User: The target is the sulfurtransferase TusA: MTENENIKPKLLVDCVGLYCPIPIFNTATEMEKLMPGEVLEMVTGDPAAVQDIPRWAKRAGHKLIKLFKEGEQFHFLIQKG

The starting nanobody is: DVQLVESGGGLVQPGGSLRLSCAASGFISSIHFMSWFRQAPGKEREFIGAIQVKTGITYYADSEKGRFTISRDNSKNTLYLQMNSLRPEDTAVYYCAAYVRRKRSPHGYIAYWGQGTLVTVSS

Co-folded model of the target and the binder:
Amino acid sequence: MTENENIKPKLLVDCVGLYCPIPIFNTATEMEKLMPGEVLEMVTGDPAAVQDIPRWAKRAGHKLIKLFKEGEQFHFLIQKG
Amino acid sequence: DVQLVESGGGLVQPGGSLRLSCAASGFISSIHFMSWFRQAPGKEREFIGAIQVKTGITYYADSEKGRFTISRDNSKNTLYLQMNSLRPEDTAVYYCAAYVRRKRSPHGYIAYWGQGTLVTVSS
């Protein structure tokens, strides 16, 4: 059953064209809608988010599962703690 | 409307400490986040950190390097910035912001800003 280990986010938070601190705020607000264990994906072109989002997630008790760049956008997969 | 008044700025020597305050008034029940920014002469405004009002969770920009602490007193609706080990490069006008969720817009938040308080770090 290894083929079912793909991450399946419950919610996509679109922060394209938004800059610090708004992507953090949107991620935090939308995370409140999730149950522990569920995954949120956030996308933004703001390079500040690369450092800001992992720090916020750690303080909030969440887990950064994956961070990758696709085109000009950074993608964050964050599991609610 | 939300009104913000910063205080606590002043002249301090390198290595010193200051505590800034930001008192919020008006339509304060709608505030979701509060933040601190600063702007040094001739530079762009720089994010320091923020707090989520409901949870008290804080987060900081990379540049603060652990010298600054954000806190909030819910009973006084006042945001604080404790600044330690101050350096001349911390000289700036420090601004408080409060963020209210936009109800009819896909763009998130309306930001309200204080007037700023000047911090000068000089030997």

Where do they meet?

Reply: On a largely helical face of TusA. With each chain numbered sequentially, binder F33, A50, Y59, Y99 and Y109 surround target F25, and framework F37 and F47 cover target P21. CDR2 reaches target E32, W56, R59 and A60. All structures and outcomes here are computed, not measured.

User: What do the binder swaps Q52I and Y109L do together?

Reply: Q52 in CDR2 hydrogen-bonds to target E32; Y109 in CDR3 lies against target I22 and F25 and hydrogen-bonds to T29. The design scores below the start, which remains the incumbent, or best so far. Leucine keeps the nonpolar contacts, but neither new side chain can hydrogen-bond, a likely cost. Binder R101 also loses its salt bridge to target E30.

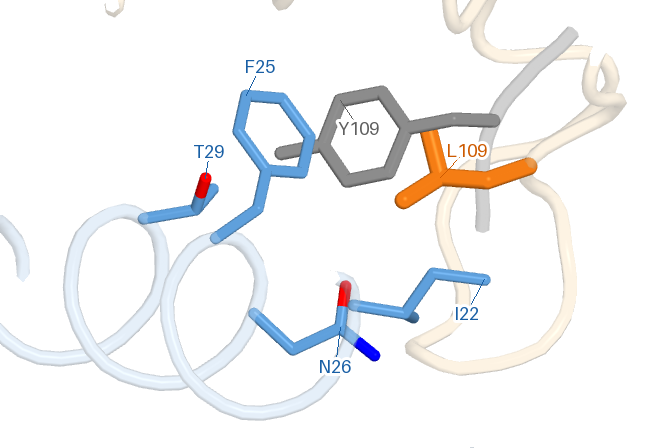
Y109L near target I22, F25, N26 and T29, with the old side chain gray, the new orange and the target blue. Dashes in these pictures mark polar contacts in a single prediction; only those that persist from model to model count as bonds in the text.

User: And Y109W alone?

Reply: Replacing that same tyrosine with tryptophan is predicted to be beneficial, giving a new incumbent. W109 still meets target I22 and F25 and now hydrogen-bonds to N26, while binder R101 releases target N26 and E30. The broader ring may cover this nonpolar patch better.

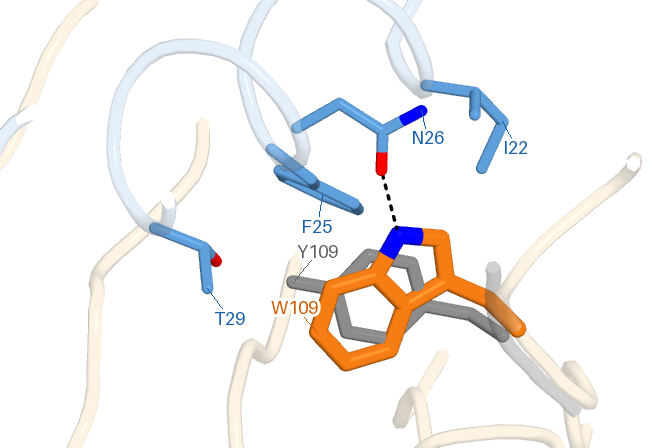
Y109W beside target I22, F25, N26 and T29.

User: What about F33Q, I57M and W109T?

Reply: F33 in CDR1 touches target F25 and A28, I57 in CDR2 touches target A60, and W109 has the contacts just described. This design scores far below the incumbent. No reliable pose emerges, so contacts cannot explain it, though removing aromatic rings is a plausible cause.

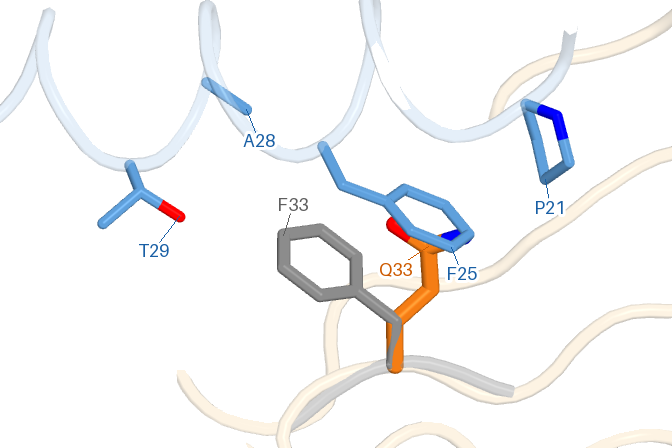
F33Q laid onto the earlier pose, with target P21, F25, A28 and T29.

User: How does F33I fare by itself?

Reply: Exchanging the ring that touches target F25 and A28 is predicted to be strongly deleterious. Isoleucine still reaches F25, but binder Q52 and K54 lose their hydrogen bond and salt bridge, respectively, to target E32. The flat ring may seat the neighboring loop in a way a branched chain cannot.

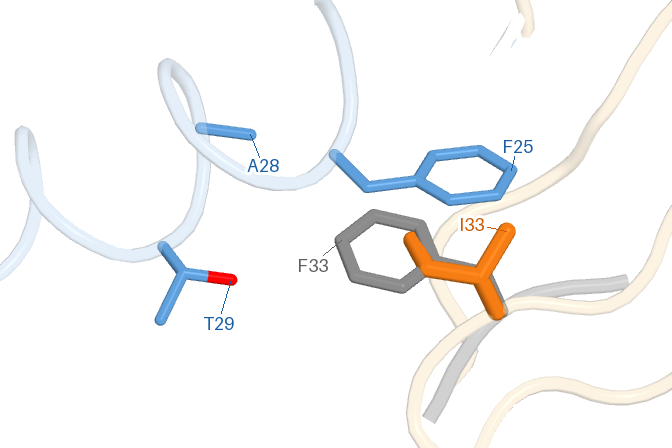
F33I with target F25, A28 and T29.

User: And F33R with Y99L?

Reply: Both original rings contact target F25, and Y99 in CDR3 also meets target I22. The pair scores far below the incumbent and has no dependable pose. A charge probably suits this nonpolar patch poorly, but the swaps are not separated here.

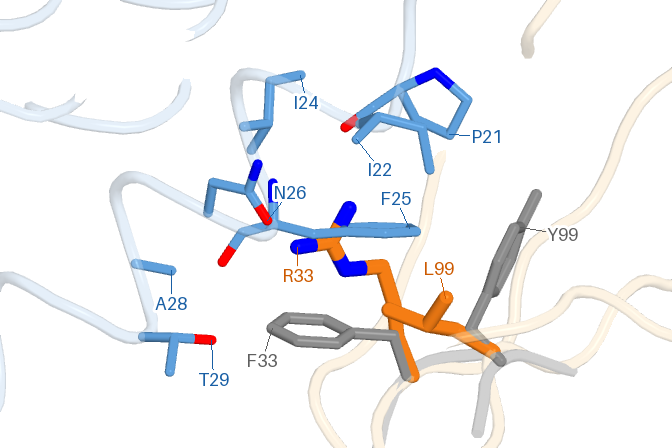
F33R and Y99L laid onto the earlier pose, near target I22, F25 and A28.

User: What does W109Q do?

Reply: It removes the ring lying on target I22 and F25 and bonded to N26, and is predicted to be deleterious. Glutamine retains I22 and the hydrogen bond but loses F25, suggesting that the ring's surface matters.

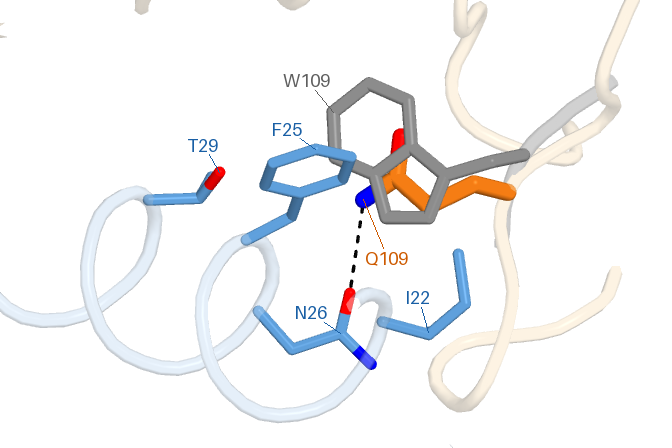
W109Q beside target I22, F25, N26 and T29.

User: How about T55D, I57F and R104S?

Reply: In CDR2, T55 grazes target E32 and I57 touches target A60; R104 in CDR3 has no stable contact. The design scores above the incumbent and replaces it. F57 spreads across target W56, R59 and A60, while D55 and S104 make no lasting contact and binder F33 leaves target A28. The wider packing plausibly helps, although no design isolates it.

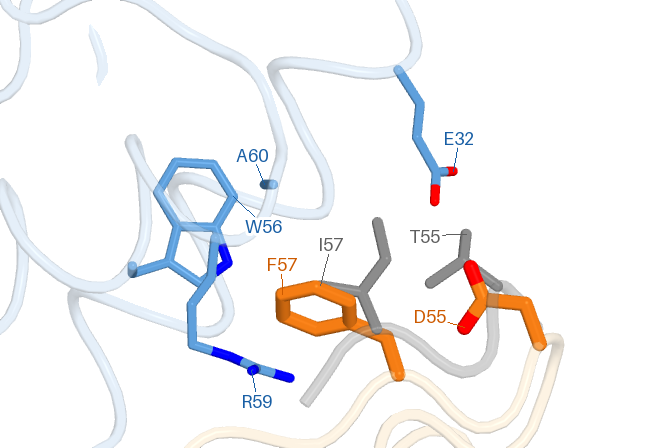
I57F and T55D with target E32, W56, R59 and A60.

User: What happens with F33M, R101G and W109Y?

Reply: In this incumbent, F33 touches target F25, R101 again pairs with target E30, and W109 meets target I22, F25 and N26. The combination is predicted to be strongly deleterious. M33 and Y109 both contact I22 and F25, but the salt bridge and N26 hydrogen bond vanish, as does binder Q52's bond to target E32. Packing alone apparently cannot compensate.

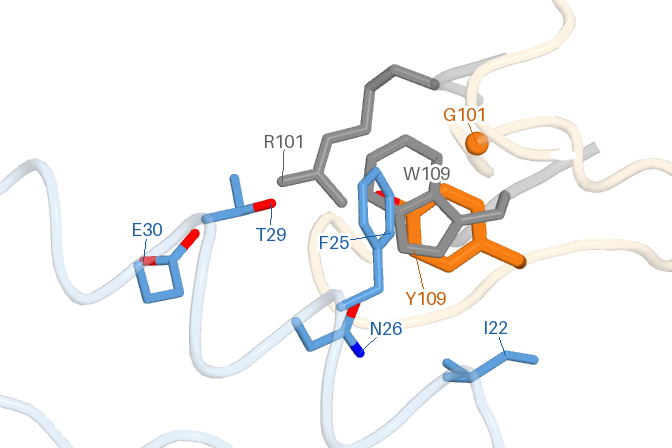
W109Y and R101G near target I22, F25, N26 and E30.

User: And F33M, F57V and Y99N?

Reply: These replace the rings around target I22 and F25 and the one across target W56, R59 and A60. The result scores far below the incumbent. Lost aromatic surface may be responsible, but the pose is too uncertain to tell.

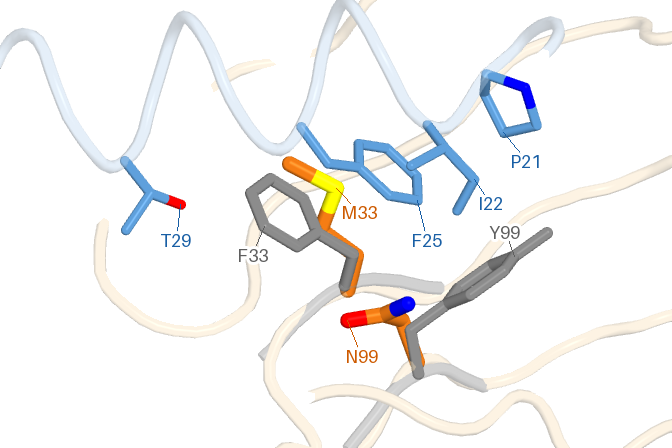
Y99N and F33M laid onto the earlier pose, with target P21, I22, F25 and T29.

User: What of V53S with S105N?

Reply: Neither V53 in CDR2 nor S105 in CDR3 steadily touches TusA. The design scores below the incumbent. The replacements also lack stable contacts, so the interface offers no explanation.

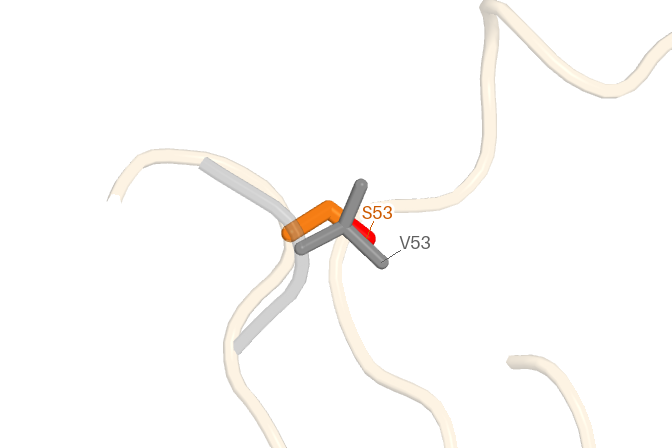
V53S, with no target residue close enough to draw.

User: How do Q52S and A111P fare?

Reply: Q52 hydrogen-bonds to target E32, while A111 in CDR3 has no regular target partner. Together the swaps are predicted to be deleterious. Neither new residue engages TusA, and binder D62 stops packing against target R55. Serine may be too short to reach E32, or proline may distort CDR3.

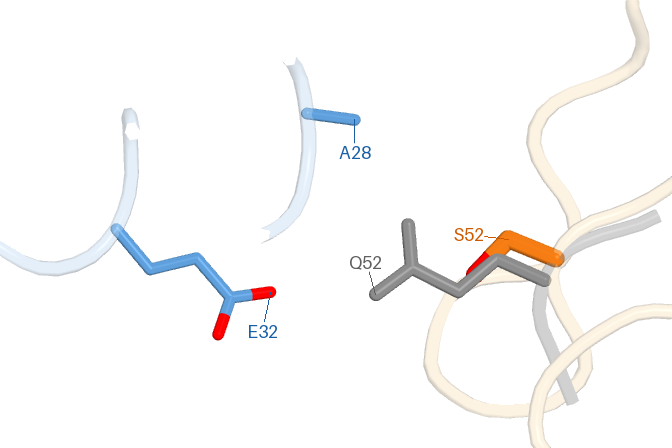
Q52S with target A28 and E32.

User: And H32N with K103S?

Reply: H32 in CDR1 and K103 in CDR3 have no persistent target contacts. This design scores above the incumbent, so both swaps carry forward. N32 and S103 form none either, leaving the gain unexplained.

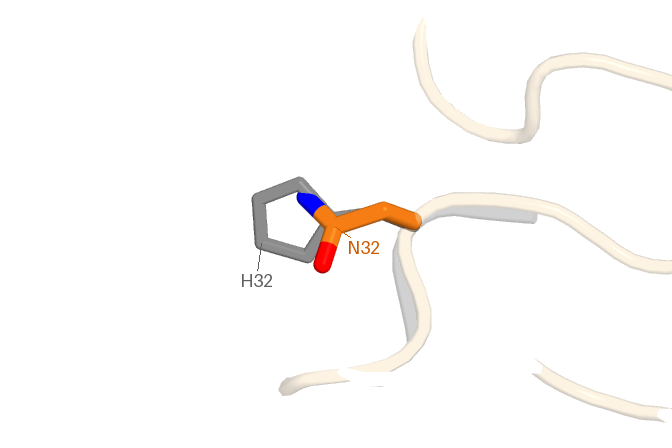
H32N, with no target residue within drawing range.

User: What about F33I, K54H and F57Y?

Reply: F33 touches target F25, K54 in CDR2 pairs with target E32, and F57 covers target W56, R59 and A60. The prediction is strongly deleterious. I33 keeps F25, but H54 disengages and Y57 retains only W56. Hydrogen bonds from binder Q52 to target E32 and binder T58 to target R59 disappear. F33I, damaging alone earlier, could explain much of this.

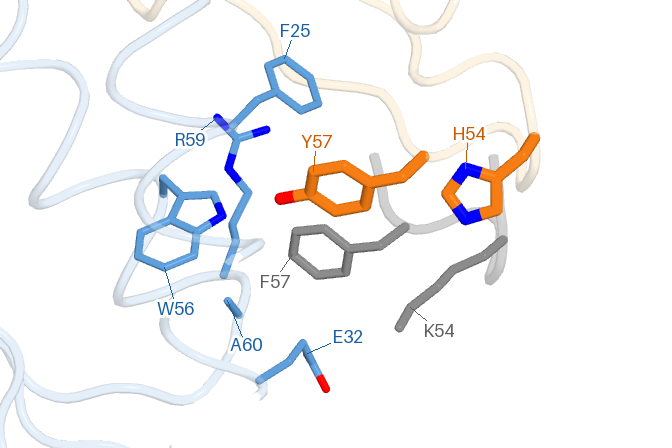
F57Y and K54H near target E32, W56, R59 and A60.

User: What does Q52R do?

Reply: Replacing the glutamine bonded to target E32 is predicted to be neutral, and the incumbent stays. Arginine forms a salt bridge with E32 instead. Given the isoleucine and serine designs, a long hydrogen-bond donor may matter more here than charge.

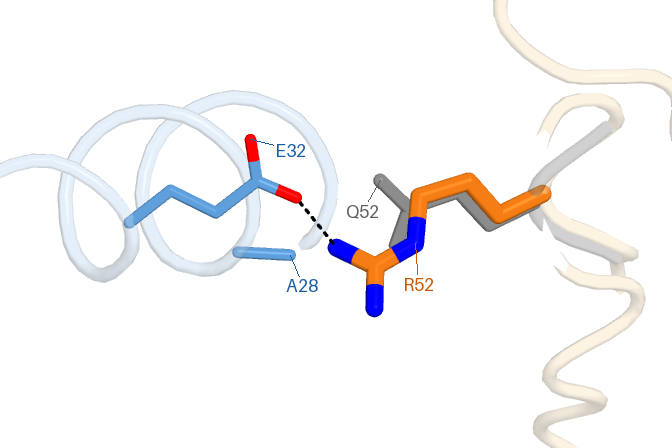
Q52R beside target A28 and E32.

User: And F33I with Y99L?

Reply: Both rings rest on target F25, with Y99 also on target I22. The pair scores far below the incumbent. I33 keeps F25, but L99 only brushes target P21 and I22. Binder W109 loses F25, F57 loses target A60, and Q52 loses its bond to target E32, suggesting that the whole interface shifts.

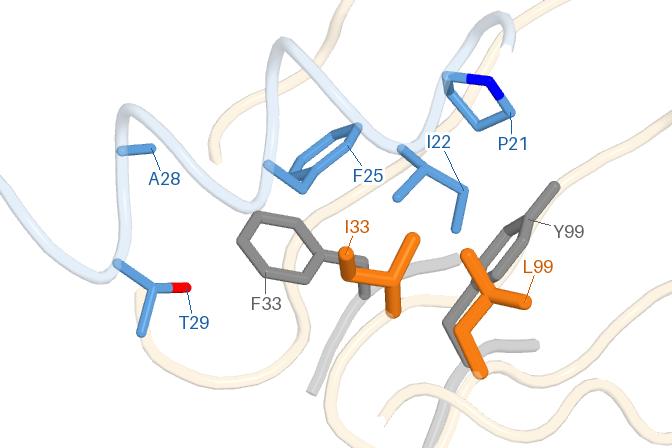
Y99L and F33I near target P21, I22, F25 and A28.

User: How does Y99L do alone?

Reply: Without the tyrosine spanning target I22 and F25, the design scores below the incumbent, though less severely than with F33I added. Leucine touches only F25, probably being too small to bridge both.

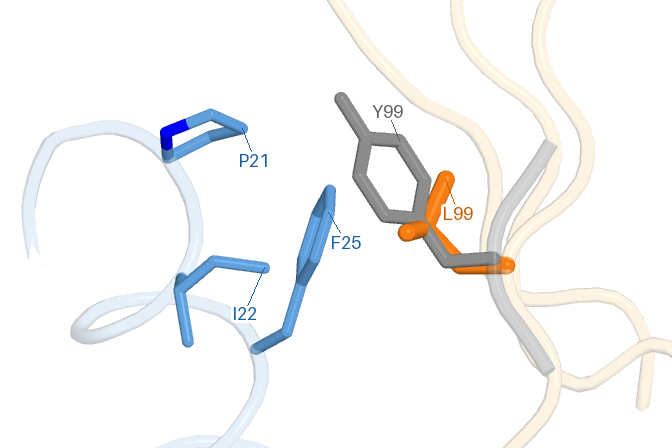
Y99L with target P21, I22 and F25.

User: What about F33H, Q52R and Y59F?

Reply: F33 meets target F25, Q52 bonds to target E32, and Y59 in CDR2 lies against target I24 and W56. These swaps are predicted to be strongly deleterious, and there is no trustworthy pose to inspect. Since Q52R alone is neutral, suspicion falls on the more polar ring at 33 or the missing hydroxyl at 59.

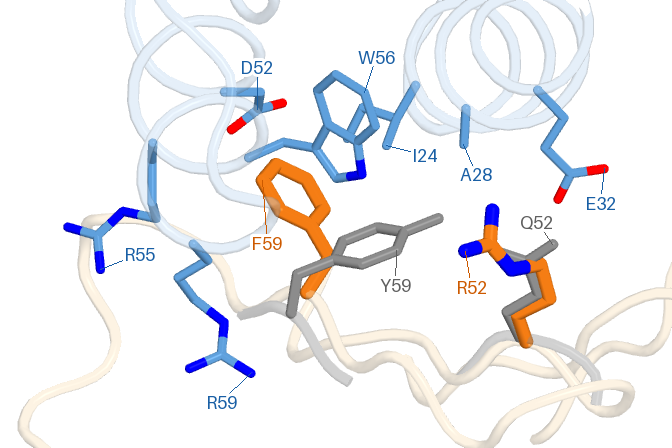
Y59F and Q52R laid onto the earlier pose, near target I24, E32 and W56.

User: Which design is best overall?

Reply: The one carrying H32N, T55D, I57F, K103S, R104S and Y109W. It scores far above the start, with a confidently predicted interface: DVQLVESGGGLVQPGGSLRLSCAASGFISSINFMSWFRQAPGKEREFIGAIQVKDGFTYYADSEKGRFTISRDNSKNTLYLQMNSLRPEDTAVYYCAAYVRRSSSPHGWIAYWGQGTLVTVSS

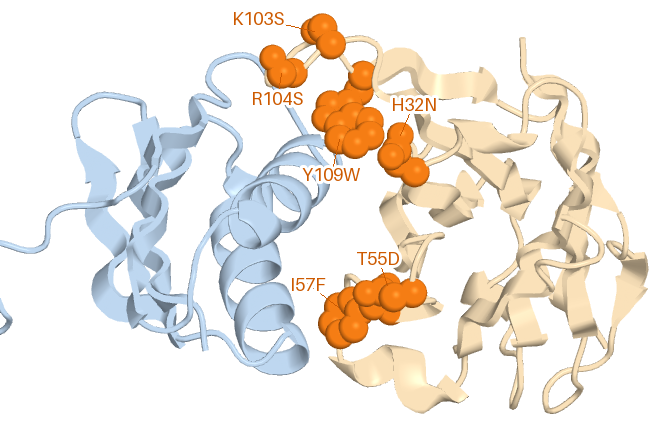
The final complex, with TusA pale blue, the binder pale orange and changed side chains as orange spheres.

User: What does this target want from a binder?

Reply: The predictions favor aromatic side chains around target I22 and F25: binder F33, Y99 and W109, whose ring also hydrogen-bonds to target N26. Binder F57 and Y59 cover the region around target W56, and framework F37 and F47 cover target P21.

Polar partners border this packing. Glutamine or arginine at binder 52 joins K54 at target E32, binder T58 hydrogen-bonds to target R59, and binder R101 pairs with target E30.

Above all, the predictions argue against replacing binder F33, since every design that does so scores far below its incumbent. They also disfavor trading the rings at binder 99 and 109 for smaller, nonaromatic side chains and, less certainly, leaving target E32 without its polar partners.